How do you get a small protein to grip a surface covered in charges of both signs? This site on D-aminoacyl-tRNA deacylase from Bacillota mixes acidic loops, a lysine-bearing helix and a few nonpolar side chains. Covering charged groups strips away some of their water, so a binder has to offer suitable partners in return.

The target sequence: MKIIIQRVLSAECVVDGVTSGKIDRGLLVFVGVEEDDTDCDLLIAVKKIPEVRIFKDENGKISLSASDIGGSILLISNFTLCGSVKHGRRPDFISAAKAEKAKEYYDRLIDLISEKLPVQTGVFGASMKITAVNDGPVNIIIYTKEM

The starting design, an 83-residue minibinder: GIAQYKKMLKQIPRQIANLIKNAKELVEYYLDQIEETARETGDQEEIADLKKELREGIEDFFEDVRDAILMYRQVSKELKAAQ

In silico complex, binder last:
């Protein structure tokens, strides 16, 4: 499972001119589910996303998680994170999960993270317009197979 | 299912090996940074912060290893029950 975490002052997802999810201070998170993902990969993501320490404390040090600051998460399904250009300039998506598995894992990820923090969402499989105010920037890449 | 459980029982030991390797790298990095700071500036506040960050990383490592071991035991139990 491939994940991008962005520290944001705000983020919003719009589908067909309608907001699907919007957050203030928190995390914009993109998730690419791989075909060989298991519950191991899912539970790593559930643990890491709310607990990664990328927010500044009172002294300006990056020491606080989204959980510590009571931040929100905008969680976006993005199979193109599984994209590779190792075979040429047209990306391939060989490692990406099929839509059924990707949706199942995305829905389970929403449910499990929502037990910890407020979660706003995109729309699975939709064309999404996403705006964000990056704070820093601070962007973290997680590949669950390396964890 | 059974197939996923078997895959997880192979994956979890690899995850534990990665946790150990990553913890070793973390300890080496922070010990090097503490030594360098002591030699170059002697800034005791920065040294204290580095030690705190190292302690937090070690605590995170032990929590993650415990969770991986518990998951291995649970998946082993589920596989036996499914067979």

All structures and binding outcomes here were computed, not measured.

At the start, the binder's first helix laid Q4, K7, M8, Q11 and I12 along the target's T38 to D41 stretch. Its second helix offered acidic side chains to target K47, K48, R53 and K61, and rested M71 against target C40 and L43. A script chose the mutations, applying each set to the best design so far.

## Step 1: K7E+Q11M

The binder with K7E+Q11M was predicted to be a much weaker hit than the starting design. Binder K7 had leaned on target T38, while Q11 had hydrogen-bonded to target T38 and D41 and touched C40. The variant could not be placed reliably. Methionine cannot reproduce those hydrogen bonds, and glutamate brings negative charge toward an acidic loop, so either mutation could have hurt.

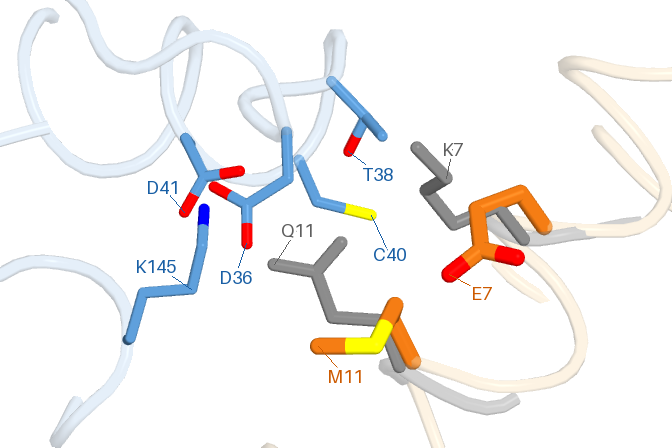
Q11M and K7E near target D36, T38, C40, D41 and K145, with old side chains in gray, new ones in orange and target residues in blue. Each close-up shows one of several predicted models, with close polar atoms joined by dashes; the discussion ignores those that don't recur across predictions.

## Step 2: Q4K+M71R

With Q4K+M71R, predicted binding diminished. Binder Q4 had contacted target T38, and M71 had covered target C40 and L43. No trustworthy pose emerged to show their replacements. A charged arginine seems a poor match for that nonpolar patch, although its effect was not separated from that of Q4K.

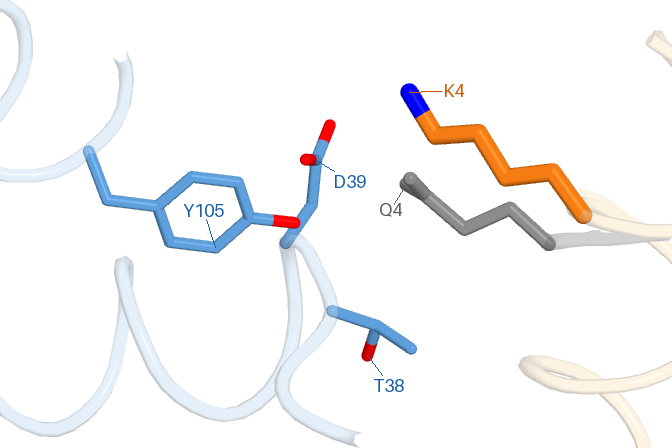
Q4K beside target T38, D39 and Y105.

## Step 3: M8K+N18D

The M8K+N18D variant was modelled as a far worse binder than the starting design, and its position was uncertain. Binder M8 had nestled against target T38, D39 and C40, whereas N18 had only grazed target K145, E146 and M147. Lysine may have been costly to tuck into methionine's place, and aspartate may have been repelled by target E146.

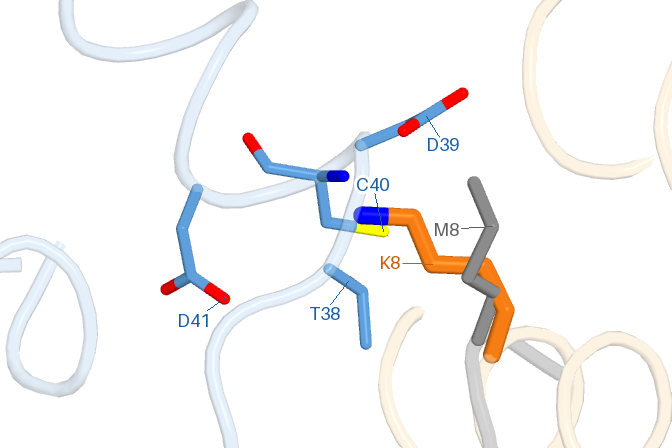
M8K laid onto the earlier design's pose, with target T38, D39, C40 and D41.

## Step 4: L26F+E63I

In our computational screen, L26F+E63I was predicted to strengthen binding, and both mutations were carried forward. Binder position 26, in the first helix, had no lasting target contact before or after. E63 had formed a salt bridge with target K47 but also sat near the like-charged target E51. Isoleucine engaged neither.

The binder's other acids changed partners: E53 and E56 replaced D60 at target R53, and D64 switched from target K48 to K47. Relief of repulsion is a plausible explanation, though L26F may also have contributed.

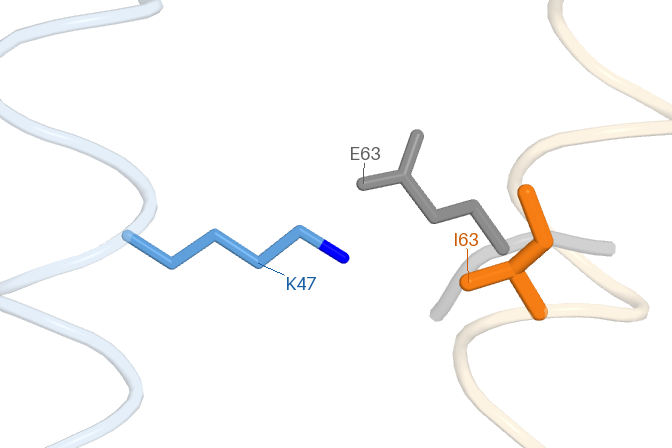
E63I and target K47.

## Step 5: I12Y+R14F+E53H+M71L

The binder with I12Y+R14F+E53H+M71L was a weaker predicted hit than the best design so far. Y12 lost isoleucine's contact with target C40, and L71 kept target L43 but also let go of C40. Binder H53 merely brushed target I62, where glutamate had paired with target R53. Position 14 stayed out of contact, and binder K7 came near the like-charged target K101. Several small losses may have added up.

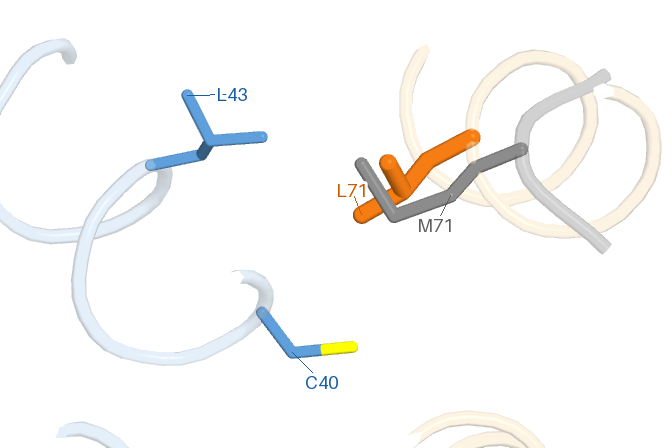
M71L beside target C40 and L43.

## Step 6: A17K+N18Y+I63S+A68H

With A17K+N18Y+I63S+A68H, modelled binding was enhanced, and this became the best design so far. In the second helix, S63 now hydrogen-bonded to target K47, while H68 lay against target I44 and hydrogen-bonded to the backbone of M147. Neither predecessor had held a steady contact.

In the first helix, position 17 remained unengaged. Y18 kept contact with target E146 but gave up asparagine's contact with M147 and its hydrogen bond to the K145 backbone. Binder Q15 gained a hydrogen bond to the target's T144 backbone and contact with M147. The gains apparently outweighed the costs, which included binder E53 losing target R53 and binder K7 approaching target K101.

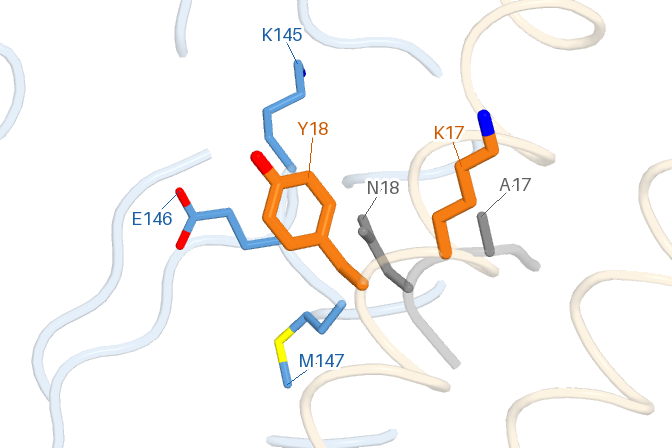
N18Y and A17K with target K145, E146 and M147.

## Step 7: Q15D+D64W+H68F+M71I

The Q15D+D64W+H68F+M71I variant was predicted to be a much worse binder, with no dependable pose. Binder Q15 and H68 had hydrogen-bonded to the target backbone at T144 and M147, D64 had paired with target K47 and K48, and M71 had touched target L43. Tryptophan cannot form salt bridges, and phenylalanine lacks histidine's polar nitrogens, but no single mutation could be blamed.

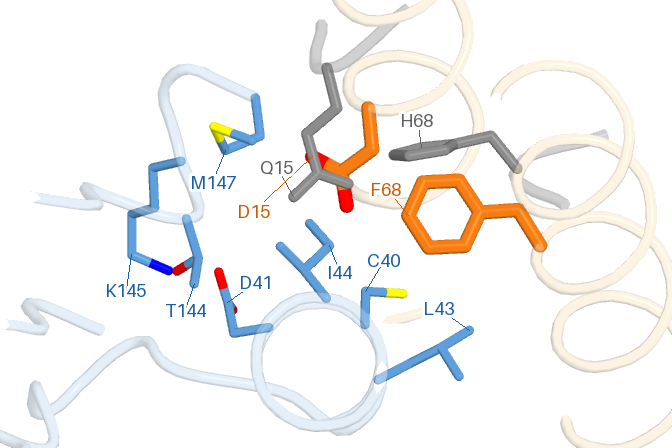
Q15D and H68F among target C40, D41, L43, I44, T144, K145 and M147.

## Step 8: Q15N

Our screen predicted that Q15N would strengthen binding, and it was kept. Like glutamine, asparagine hydrogen-bonded to the backbone of target T144 and lay against M147. Meanwhile, binder I12 lost contact with target C40. These contacts did not explain the gain, although a shorter side chain may sacrifice less freedom when its amide is held in place.

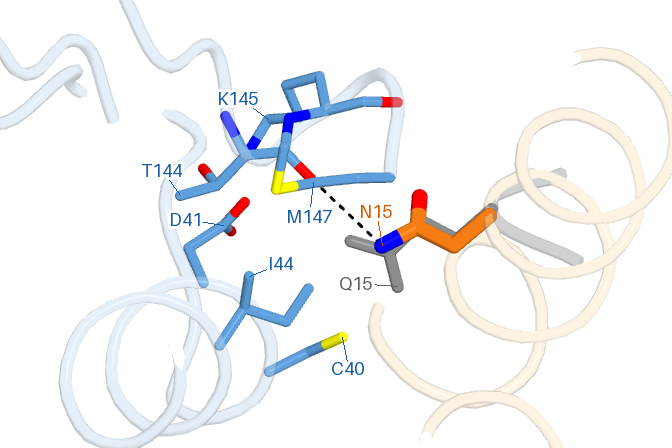
Q15N with target C40, D41, I44, T144, K145 and M147.

## Step 9: N22L+E53R+D67E+M71F

The binder with N22L+E53R+D67E+M71F was computed to be a far weaker hit and had no well-defined placement. Binder N22 had hydrogen-bonded to the backbone of target E146, which leucine's side chain cannot do. Binder E53 had by now paired with target K61, so arginine reversed a complementary charge. The other mutations lengthened the acid facing target K47 and put a rigid ring where methionine had met target C40 and L43. Any of these might have contributed.

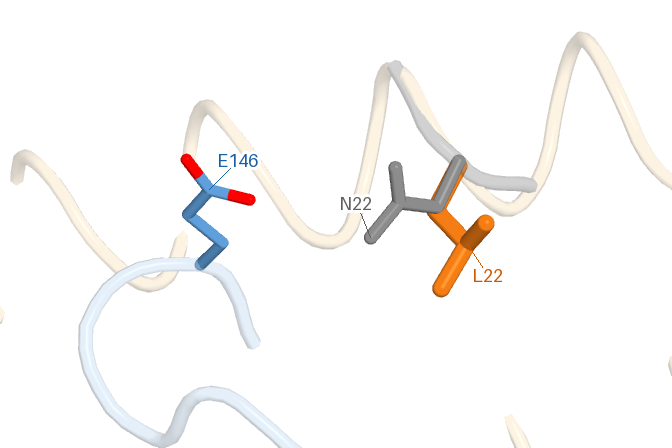
N22L laid onto the earlier design's pose, next to target E146.

## Step 10: M71H

With M71H alone, predicted binding diminished. Histidine still touched target C40 and L43, and binder I12 even regained its contact with C40. The character of the contact probably mattered: flexible, nonpolar methionine should suit this patch better than a polar ring.

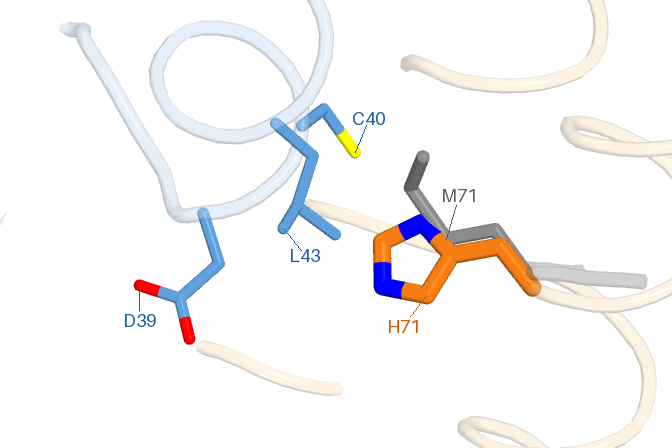
M71H beside target D39, C40 and L43.

## Step 11: K52E+M71H

The K52E+M71H variant was modelled as a far worse binder than the best design so far. H71 again met target C40 and L43, and binder I12 again reached C40. Position 52, in the second helix, had no regular target partner with either side chain, yet binder D60 lost its salt bridge to target R53. The larger drop than with M71H alone suggested that K52E did indirect harm, perhaps by disturbing the helix's charge network.

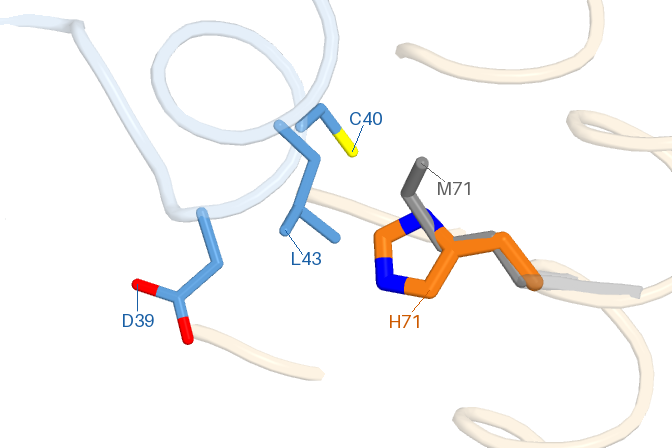
M71H in the double mutant, with target D39, C40 and L43.

## Step 12: N15I

In our screen, N15I was predicted to weaken binding sharply, leaving no reliable pose. Binder N15 had touched target M147 and hydrogen-bonded to the T144 backbone. Isoleucine offers nonpolar bulk but no side-chain hydrogen bonding. Since both glutamine and asparagine had made that bond, losing the amide was a likely cause, possibly compounded by isoleucine's branched shape.

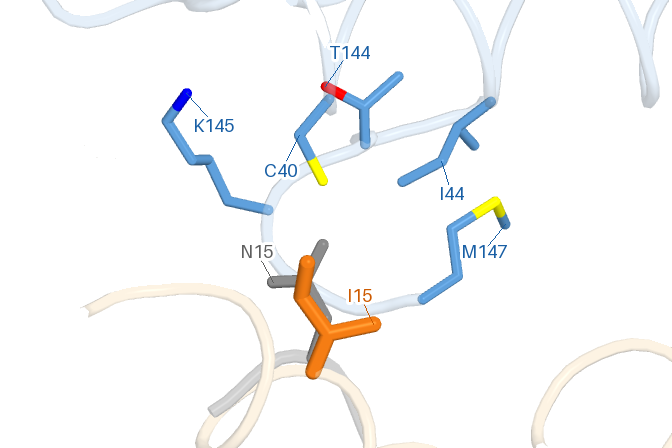
N15I laid onto the earlier design's pose, among target C40, I44, T144, K145 and M147.

## Step 13: L19A

The binder with L19A was predicted to be a comparable hit to the best design so far, which stayed unchanged. In the first helix, leucine had rested on target M147, whereas alanine scarcely reached it. Binder I12 regained target C40, and the backbone of S63 gained a hydrogen bond to target K47. Either leucine contributed little or these adjustments compensated.

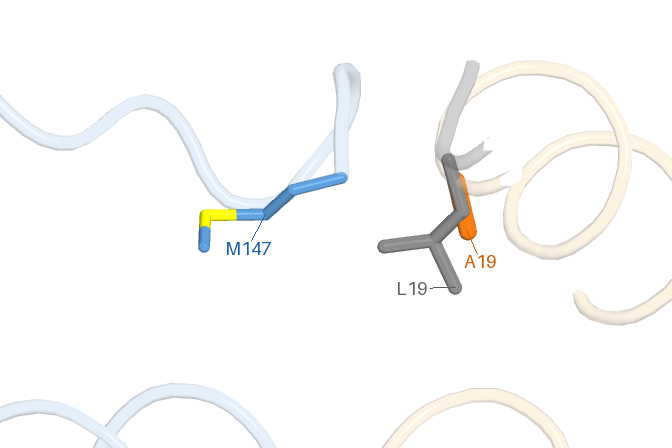
L19A and target M147.

## Step 14: K7H+Q11Y+Y18K+H68N

With K7H+Q11Y+Y18K+H68N, computed binding fell steeply, and the new contacts could not be established. Binder K7, Y18 and H68 had lain against target T38, E146 and I44, respectively. Q11 had hydrogen-bonded to target T38 and D41, an arrangement that bulky tyrosine would probably struggle to copy. The other mutations remained suspects too.

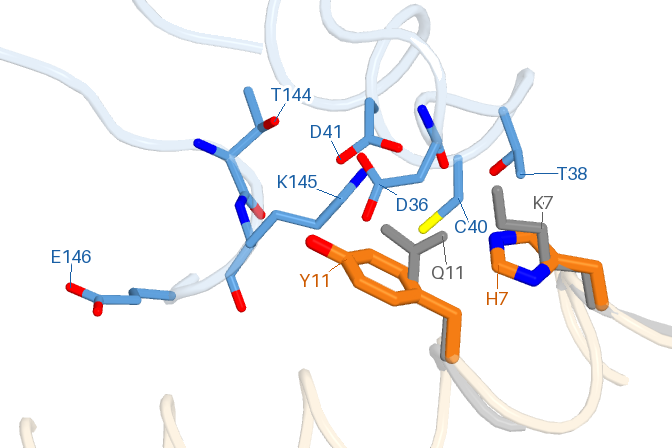
Q11Y and K7H laid onto the earlier design's pose, with target D36, T38, C40, D41, T144, K145 and E146.

## Step 15: K7Y

The K7Y variant was predicted to be a worse binder. Tyrosine preserved lysine's contact with target T38 and added packing and a hydrogen bond with target D36, so the contacts alone did not account for the decline. Lysine's positive charge may have been worth more beside the target's acidic E35, D36 and D37.

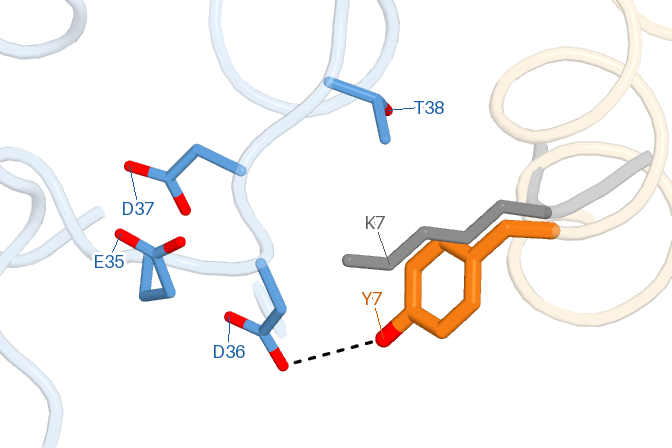
K7Y beside target E35, D36, D37 and T38.

## Step 16: D60R

Our screen predicted that D60R would greatly weaken binding. Binder D60 had formed a salt bridge with target R53, and the mutant had no convincing pose. Placing one arginine opposite another most likely turned attraction into repulsion.

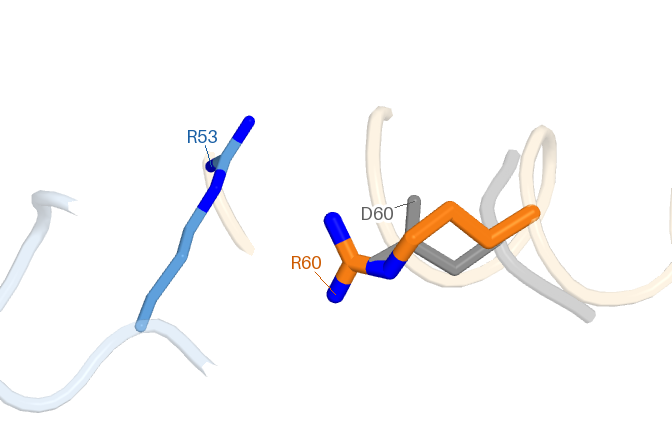
D60R and target R53.

## Step 17: Y5L+L19A+Y30K+D49Q

The binder with Y5L+L19A+Y30K+D49Q was a stronger predicted hit and became the best design so far. First-helix positions 5 and 30 had no persistent target contact in either form. Q49 rested against target K61 in place of aspartate's salt bridge, and binder E56 lost its pairing with target R53.

As in step 13, A19 hardly reached target M147, while binder I12 picked up target C40 and the S63 backbone bonded to target K47. L19A alone had been about neutral, which pointed to the other mutations or the combination, but the contacts offered no clear explanation.

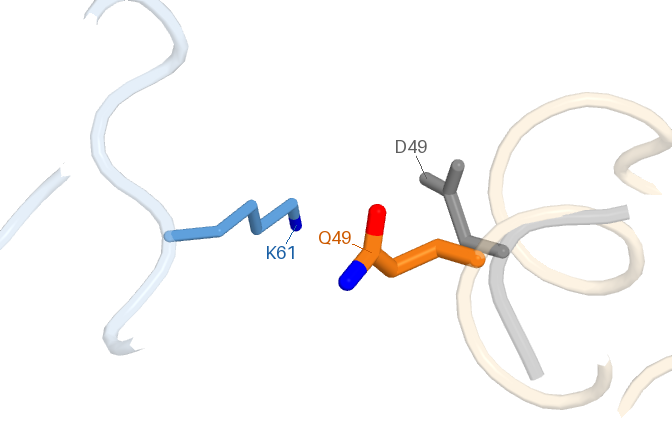
D49Q and target K61.

## Step 18: Q11M+Y18E

With Q11M+Y18E, predicted binding was greatly diminished, and the pose became uncertain. The mutations removed the binder amide that had hydrogen-bonded to target T38 and D41, and replaced the ring on target E146 with a potentially repulsive acid. Every variant that replaced Q11 fared much worse, although none changed it alone.

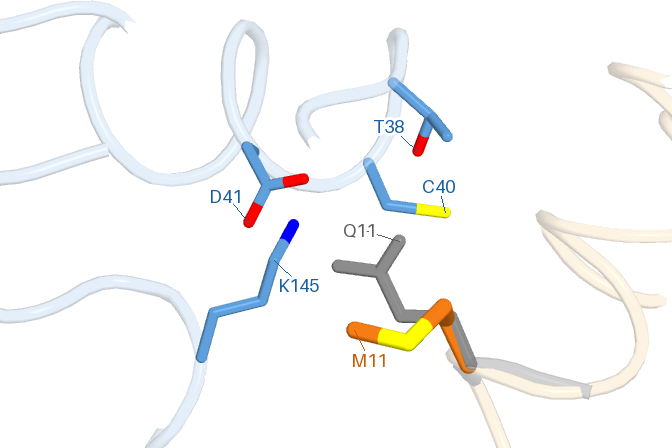
Q11M laid onto the earlier design's pose, with target T38, C40, D41 and K145.

## What this target wants

The best design overall came from step 17 and was predicted to bind far better than the start, with a confidently modelled interface. It carried Y5L+Q15N+A17K+N18Y+L19A+L26F+Y30K+D49Q+E63S+A68H.

Its sequence: GIAQLKKMLKQIPRNIKYAIKNAKEFVEYKLDQIEETARETGDQEEIAQLKKELREGIEDFFSDVRDHILMYRQVSKELKAAQ

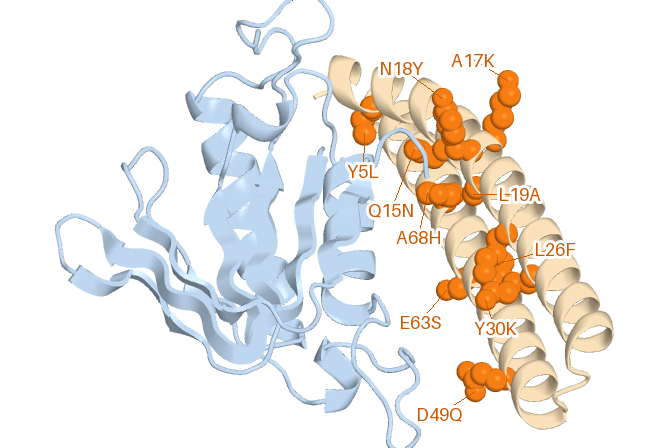
The whole final complex, with the target in pale blue, the binder in pale orange and side chains that differ from the start as orange spheres.

On the binder's first helix, the predictions favored lysine over tyrosine at position 7, beside the target's acidic loop, and a short amide at 15 for the target's T144 backbone. Single mutations supported both choices. Combined mutations suggested keeping Q11 for target T38 and D41, and nonpolar M8 and I12 around target C40. Binder Q4 extended the interface to target Y105, while Y18 and N22 held target E146.

On the second helix, the predictions favored acids at 60, 64 and 67, facing target R53, K47 and K48, with the most direct evidence at 60. Neutral polar residues served at 49 and 63, and histidine at 68 reached target I44 and M147, though all arrived alongside other mutations. At 71, no variant improved on methionine against target L43.

The predictions argued against a positive charge opposite target R53, an acid near target E51 or E146, a polar group on the C40 and L43 patch, and hydrophobic replacements for the binder's amides at 11 and 15. Overall, they favored matching each side chain to the local charge and hydrogen-bonding needs over simply adding contacts.